Side-chain choices in a minibinder against a GYD domain-containing protein

The starting design was a helical minibinder of 86 residues, set against a GYD domain-containing protein from Alphaproteobacteria.

Target sequence: MTIYISQGRYTTAAIKGMSARPEDRSEAVAELFAAAGARLISWYLTLGPYDWLIIAEAPDEPTMISAVLAAAAGGSLSDITTTVALTASDTAKAFQRAGELTQKFRSAGRADYYGVGIDSASDIQ

Starting binder sequence: MSPAELRALIERETEQAAADADAYLRRAGYTDEGERATLRRIVRRIGRGQFLTAEEIRQLVEFLSAMSRRDLRAVFRRVRRIARMH

Predicted starting complex, target first:
Amino acid sequence: MTIYISQGRYTTAAIKGMSARPEDRSEAVAELFAAAGARLISWYLTLGPYDWLIIAEAPDEPTMISAVLAAAAGGSLSDITTTVALTASDTAKAFQRAGELTQKFRSAGRADYYGVGIDSASDIQ
Amino acid sequence: MSPAELRALIERETEQAAADADAYLRRAGYTDEGERATLRRIVRRIGRGQFLTAEEIRQLVEFLSAMSRRDLRAVFRRVRRIARMH
């Protein structure tokens, strides 16, 4: 199981509907993720350029994308971005390995934070 | 754009998304028309903002898992574009 983080916005229609009839949709979203073979870990309303953020586990990219598309199928979500996330433990192991491979990875002269994302071509287009 | 024009645009983009997904599934070795028709129906429901059943979600996982990573990401990109229209 791999951790994924997805962010996006609500459509104008969804914002109007939620303002008129507020509800906690986390259980319904969790059921959609489970039907895909994924697991919803947490769901947040966020401030700033995105409206929501979810954290989930899935065995692979196709499973996670399917779960996200199923959640979007009701017409409430837009501008969806999804990425793979590493745990702090996985990140430490990656830095330990980079240190063992030393000179080849130090040619840039700085320590970069490890992040492995799903190639989100949708962010560009 | 008028509401009618927007609905027509969504339908046109939805049909293109279904056609693209069909081609990608064919590329993945699915020669059976029934299976490709199922994927087209699922993509159309997503594009029209309609909920999927649990069975449709399971079928989507199977179909997307058969695609190359490039094609999978292209499907996601297209459907995300349509979602912005709603």

All structures and binding outcomes here were computed, and none has been checked by experiment.

The binder met the target through a loop and two helices. In the loop, Q50 made a backbone-to-backbone hydrogen bond with target A73, while F51 and L52 rested on target G74 and A70. From helix 3, I57, L60, V61 and L64 covered a patch of small target residues: A35, A36, S66 and A70. In helix 4, R69 and R73 formed salt bridges with target E61, and L72, F76 and V79 lay along a largely nonpolar stretch including target P62, I65, V68 and L69. Binder R80 reached target I80.

Each round made substitutions in the incumbent, the best binder up to that point.

Round 1. It seemed from the prediction that the Q50L variant bound less strongly than the starting design. Glutamine had bonded to target A73 through its backbone, and the variant could not be placed reliably on the target. Leucine has the same backbone groups, so that bond alone did not explain the result, though this loop position may prefer a polar side chain.

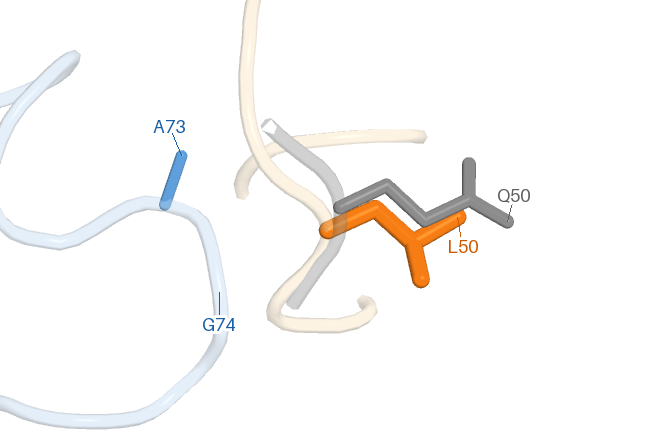
Q50L beside target A73 and G74, with the old side chain gray, the new one orange and target residues blue. The close-ups each come from a single predicted structure, whose polar contacts are dashed; a bond that most other predictions lack is treated as absent in the text.

Round 2. According to the prediction, the L60K/R73K variant bound worse than the incumbent. L60 had rested on target S66 and R73 had paired with target E61, but the variant had no dependable placement. Lysine kept the charge at position 73 and introduced one at 60, where burial could be costly, although the two effects were not separated.

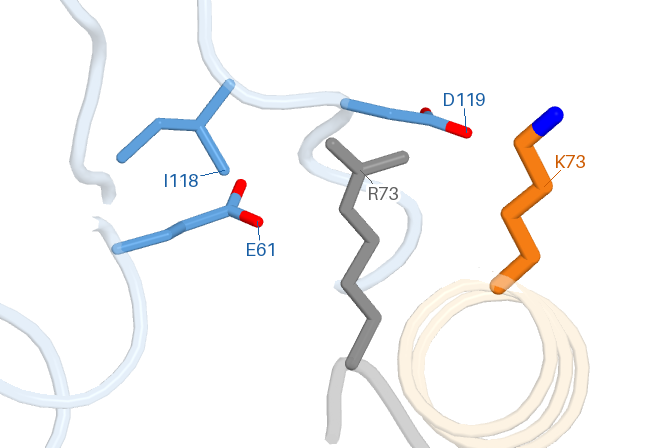
R73K overlaid on the earlier pose, near target E61, I118 and D119.

Round 3. Probably, R58W/L64F left the modelled binder holding the target less tightly. R58 had only grazed target A35, while L64 had sat against target S66. Two aromatic rings may have been hard to accommodate along helix 3, but no trustworthy complex emerged to show this.

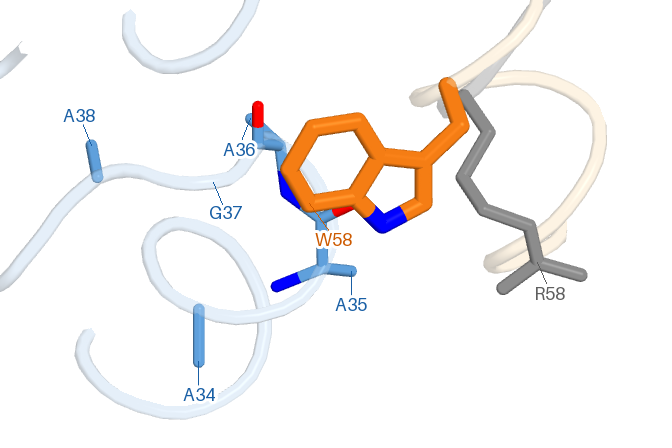
R58W overlaid on the earlier pose, near target A34, A35 and A36.

Round 4. The R80F variant seemed, as computed, to bind less strongly than the incumbent. Arginine had lain against target I80 and hydrogen-bonded to its backbone. The variant's position on the target was uncertain, so a poor fit of the rigid ring, in space a flexible chain had occupied, was only a possible reason.

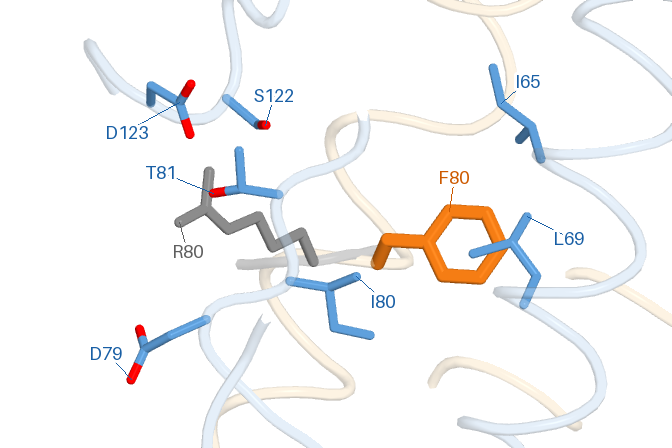
R80F overlaid on the earlier pose, near target I65, L69 and I80.

Round 5. The prediction had the V61L variant binding worse than the incumbent. Valine had fitted against target A36 and S66, and with leucine no clear binding arrangement was found. Both residues are hydrophobic, which suggested a problem of shape: where helices approach closely, even one extra carbon can hold them apart.

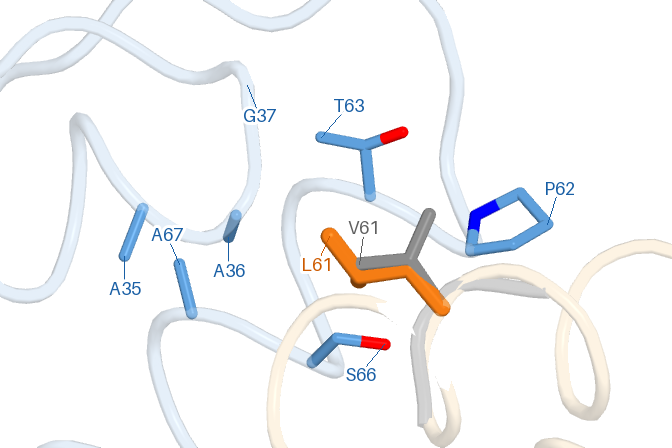
V61L overlaid on the earlier pose, near target A36, T63 and S66.

Round 6. L52K/H86N probably loosened the predicted binding. L52 had covered target A70, whereas H86 had hardly reached target T11, and the variant could not be positioned with confidence. A charge beside an alanine methyl group was a plausible cost, but the asparagine could also have contributed.

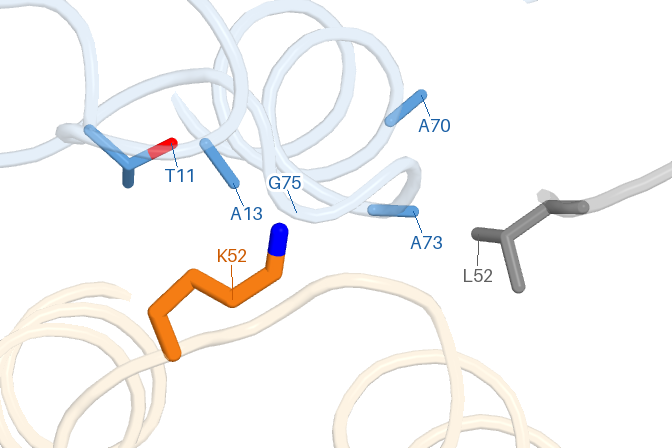
L52K overlaid on the earlier pose, near target A70, A73 and G75.

Round 7. It seemed that the R58L/L64V variant had weaker predicted binding than the incumbent. The original residues had brushed target A35 and leaned on target S66, respectively, and their replacements gave no reliable contacts. Valine is shorter than leucine and less favorable in a helix, but as in round 3, position 58 had changed too.

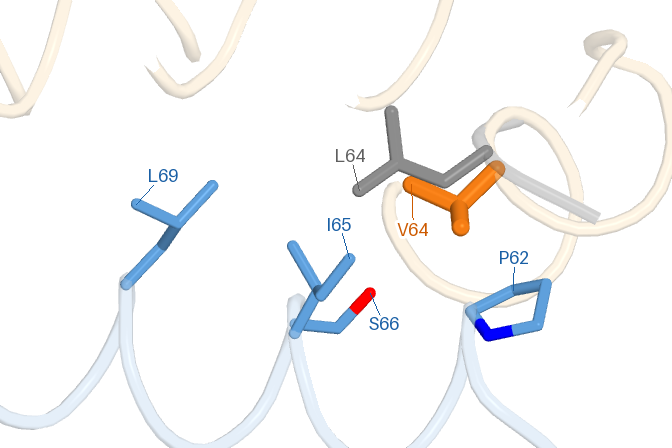
L64V overlaid on the earlier pose, near target P62, I65 and S66.

Round 8. According to the prediction, the S65W/R73Y variant bound worse than the incumbent. Binder S65 had just reached target P62, and R73 had formed a salt bridge with target E61. The pair added bulk and removed a charge, and without a credible complex it was unclear which mattered.

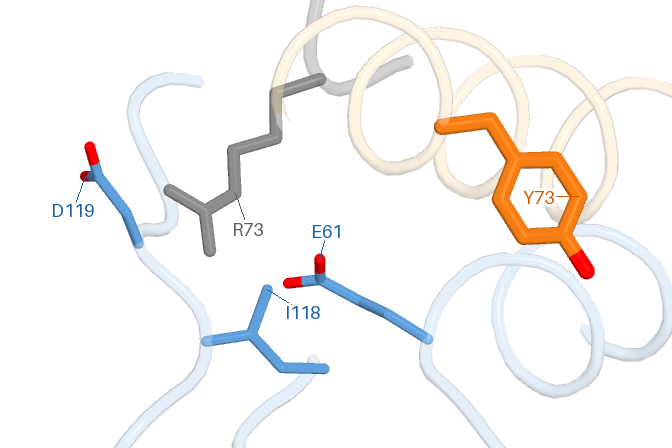
R73Y overlaid on the earlier pose, near target E61, I118 and D119.

Round 9. Probably, R58F left the binder less tightly bound in the prediction. Its placement became uncertain, which the marginal contact between R58 and target A35 did little to explain. One reading was that this peripheral position suited a water-loving side chain, since tryptophan and leucine there had also appeared in lower-ranked variants.

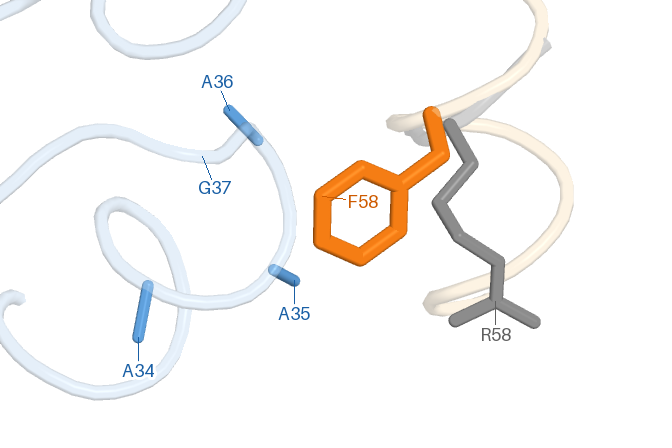
R58F overlaid on the earlier pose, near target A34, A35 and A36.

Round 10. It seemed from the prediction that the F76E/R84S variant bound far more strongly than the starting design, and it became the incumbent. F76 had spanned target I65, V68 and L69, whereas E76 touched only I65. R84 had skimmed target S78 and D79, while S84 hydrogen-bonded to both the backbone and the side chain of D79. Binder L52 also gained contact with target A73. The small hydroxyl may have suited this target loop, or removing the ring may have relieved crowding, but neither substitution was tested alone.

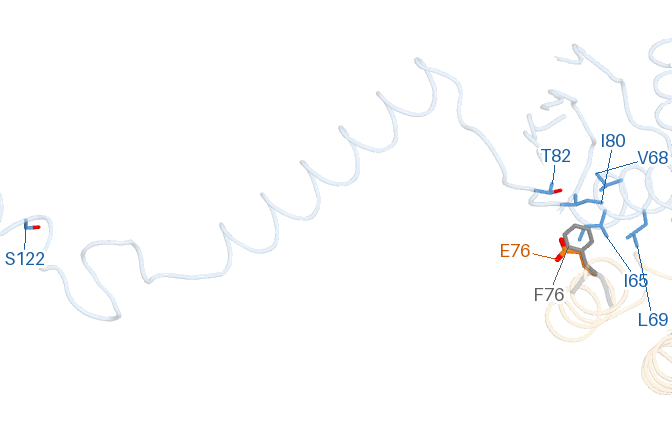
F76E with target I65, V68 and L69.

Round 11. According to the prediction, the L52M variant bound worse than the new incumbent. Methionine kept leucine's contacts with target A70 and A73, and binder L60, V61 and S65 gained contacts with target L69, T63 and P62, respectively. The contacts therefore did not explain the loss, although methionine's greater flexibility may have made it costlier to fix in place.

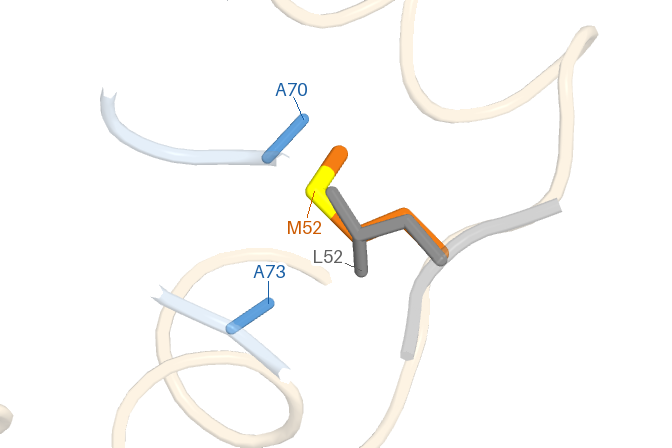
L52M with target A70 and A73.

Round 12. Probably, L52R/H86T left the modelled binder holding on far less tightly. L52 had covered target A70 and A73, H86 had rested on target T11, and the variant found no convincing seat. As in round 6, a charge facing alanines was a reasonable suspect, and again a substitution at 86 prevented a firm assignment.

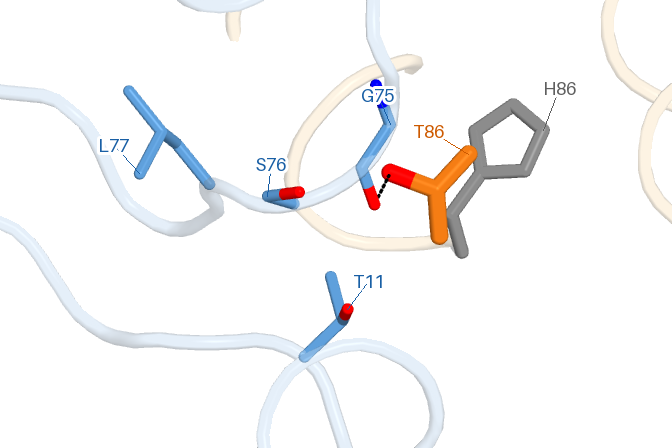
H86T with target T11, G75, S76 and L77.

Round 13. The L60Y/R73E variant seemed, as computed, to bind far less strongly than the incumbent. L60 had touched target S66 and R73 had paired with target E61, but the new contacts could not be established. Glutamate would be expected to repel E61, and tyrosine might have crowded the target helix.

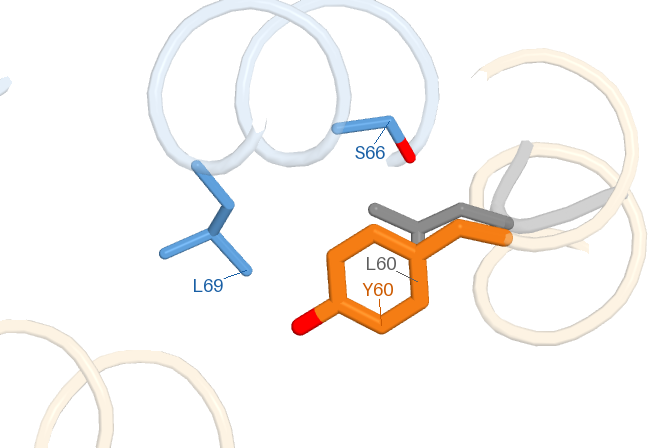
L60Y overlaid on the earlier pose, near target S66 and L69.

Round 14. The prediction had the Q50L/L60Y variant binding far worse than the incumbent. No dependable complex remained in which to follow the backbone bond to target A73 or the packing against target S66. Q50L had already been unfavorable alone, so this round could not establish the tyrosine's share.

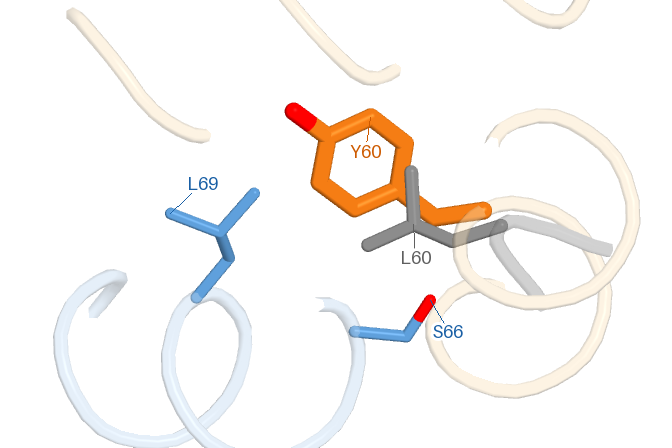
L60Y and target S66 and L69, with the variant overlaid on the earlier pose.

Round 15. L72Y/R73H probably tightened the predicted binding, and both substitutions were carried forward. Y72 kept leucine's packing against target E61, P62 and I65 and added a hydrogen bond to E61, while H73 replaced the salt bridge to E61 with a hydrogen bond. Binder V61 gained contact with target T63 and a backbone hydrogen bond to target S66, binder L64 reached target I65, and binder L52 lost target A73. These shifts suggested that the binder had settled a little differently, with the credit belonging to the pair.

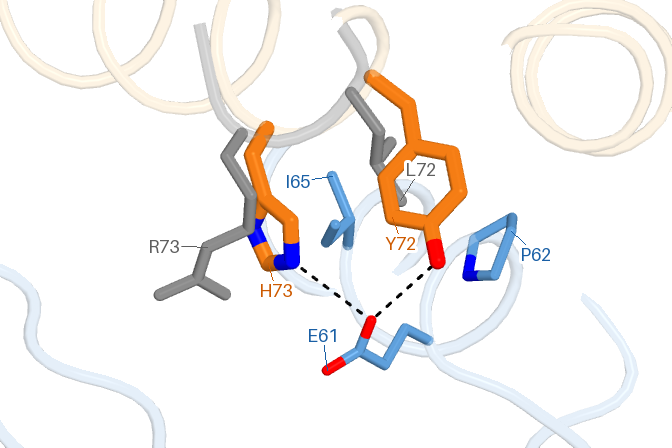
L72Y/R73H with target E61, P62 and I65.

Round 16. It seemed from the prediction that the R80L variant bound more strongly, and it became the incumbent. Leucine gave up arginine's hydrogen bond to the backbone of target I80 but kept touching that residue and added target V68 and L69. It may have covered hydrophobic surface vacated by binder F76. Phenylalanine had fared differently in round 4, perhaps because of its shape or because F76 was then still present.

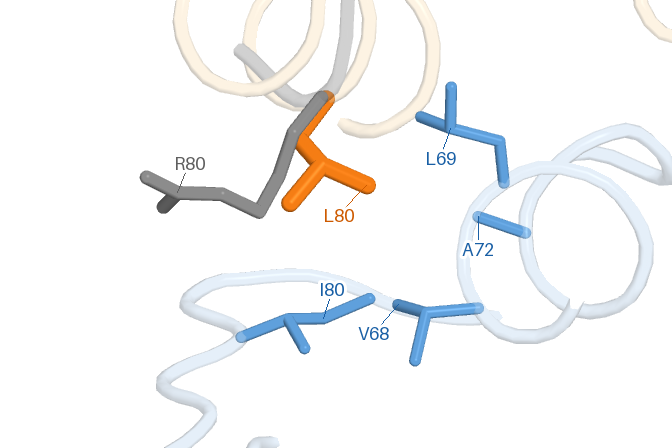
R80L with target V68, L69, A72 and I80.

Round 17. According to the prediction, the L60Y variant bound far worse than the incumbent. Leucine had nestled against target S66 and L69, and with tyrosine the binder had no well-defined position. This round isolated the substitution shared by rounds 13 and 14 and showed that it was damaging alone, plausibly because the ring and hydroxyl needed more room than the site offered.

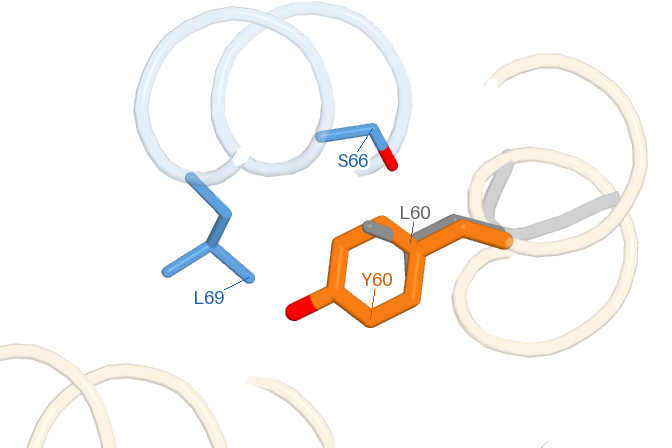
L60Y beside target S66 and L69, overlaid on the earlier pose.

Round 18. Probably, Y72F left the modelled binder attached just as tightly, and the incumbent kept its tyrosine. Phenylalanine preserved the packing against target E61, P62 and I65 without the hydrogen bond to E61. The hydroxyl thus appeared dispensable, making its bond an unlikely main source of the gain in round 15.

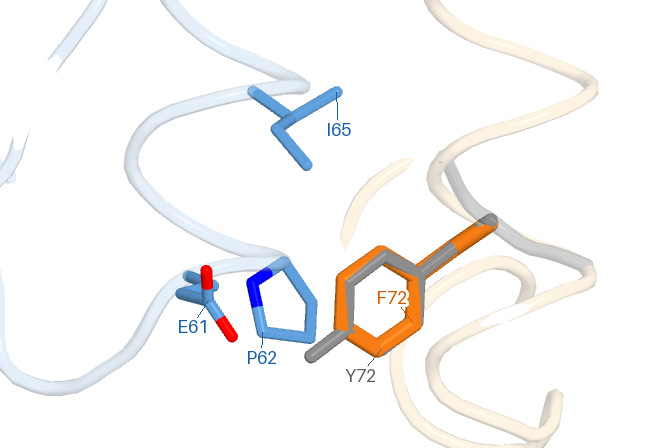
Y72F with target E61, P62 and I65.

Round 19. The Q50R variant seemed, as computed, to bind about as strongly as the incumbent, which stayed in place. Arginine made the same backbone-to-backbone hydrogen bond with target A73. Taken with round 1, this suggested that the position accepted long polar side chains more readily than leucine.

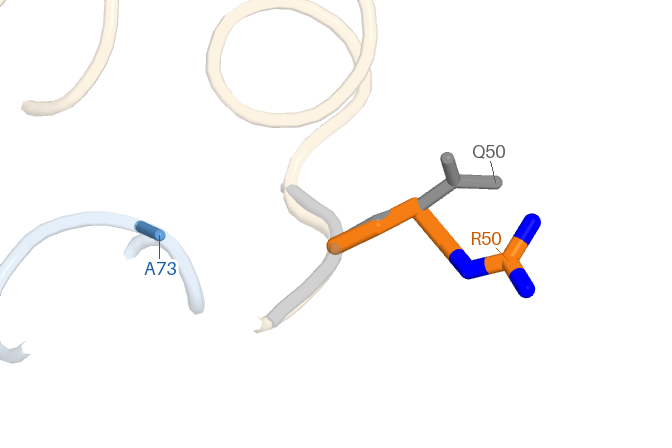
Q50R with target A73.

The best design overall came from round 16. It carried L72Y/R73H/F76E/R80L/R84S, had a confidently modelled interface and was predicted to bind far better than the start.

Final binder sequence: MSPAELRALIERETEQAAADADAYLRRAGYTDEGERATLRRIVRRIGRGQFLTAEEIRQLVEFLSAMSRRDYHAVERRVLRIASMH

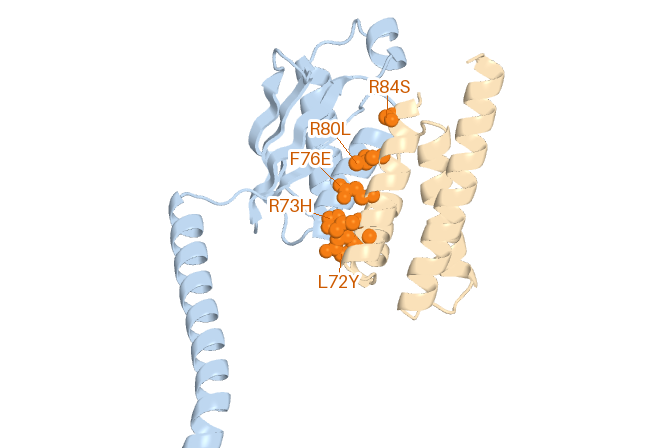
The whole final complex, with the target pale blue, the binder pale orange and side chains that differ from the start as orange spheres.

Against this target, the predictions favored compact aliphatic side chains on the alanine-rich helical face. Binder L52, I57, L60, V61 and L64 carried that part of the interface, and single substitutions supported leucine over methionine at 52, leucine over tyrosine at 60 and valine over leucine at 61. Position 50 supplied a backbone hydrogen bond and did about equally well with glutamine or arginine.

Along helix 4, they favored an aromatic ring at 72 together with histidine at 73, beside the retained salt bridge from binder R69 to target E61. Leucine at 80 suited the patch formed by target V68, L69 and I80. Glutamate at 76 and serine at 84 were favored as a pair, although in the final complex S84 rested on target S78 without its earlier bonds to D79. The predictions argued against added bulk along helix 3, hydrophobic replacements at 50 and 58 and, on the weaker evidence of paired substitutions, a positive charge at 52 or 60 or a negative one at 73.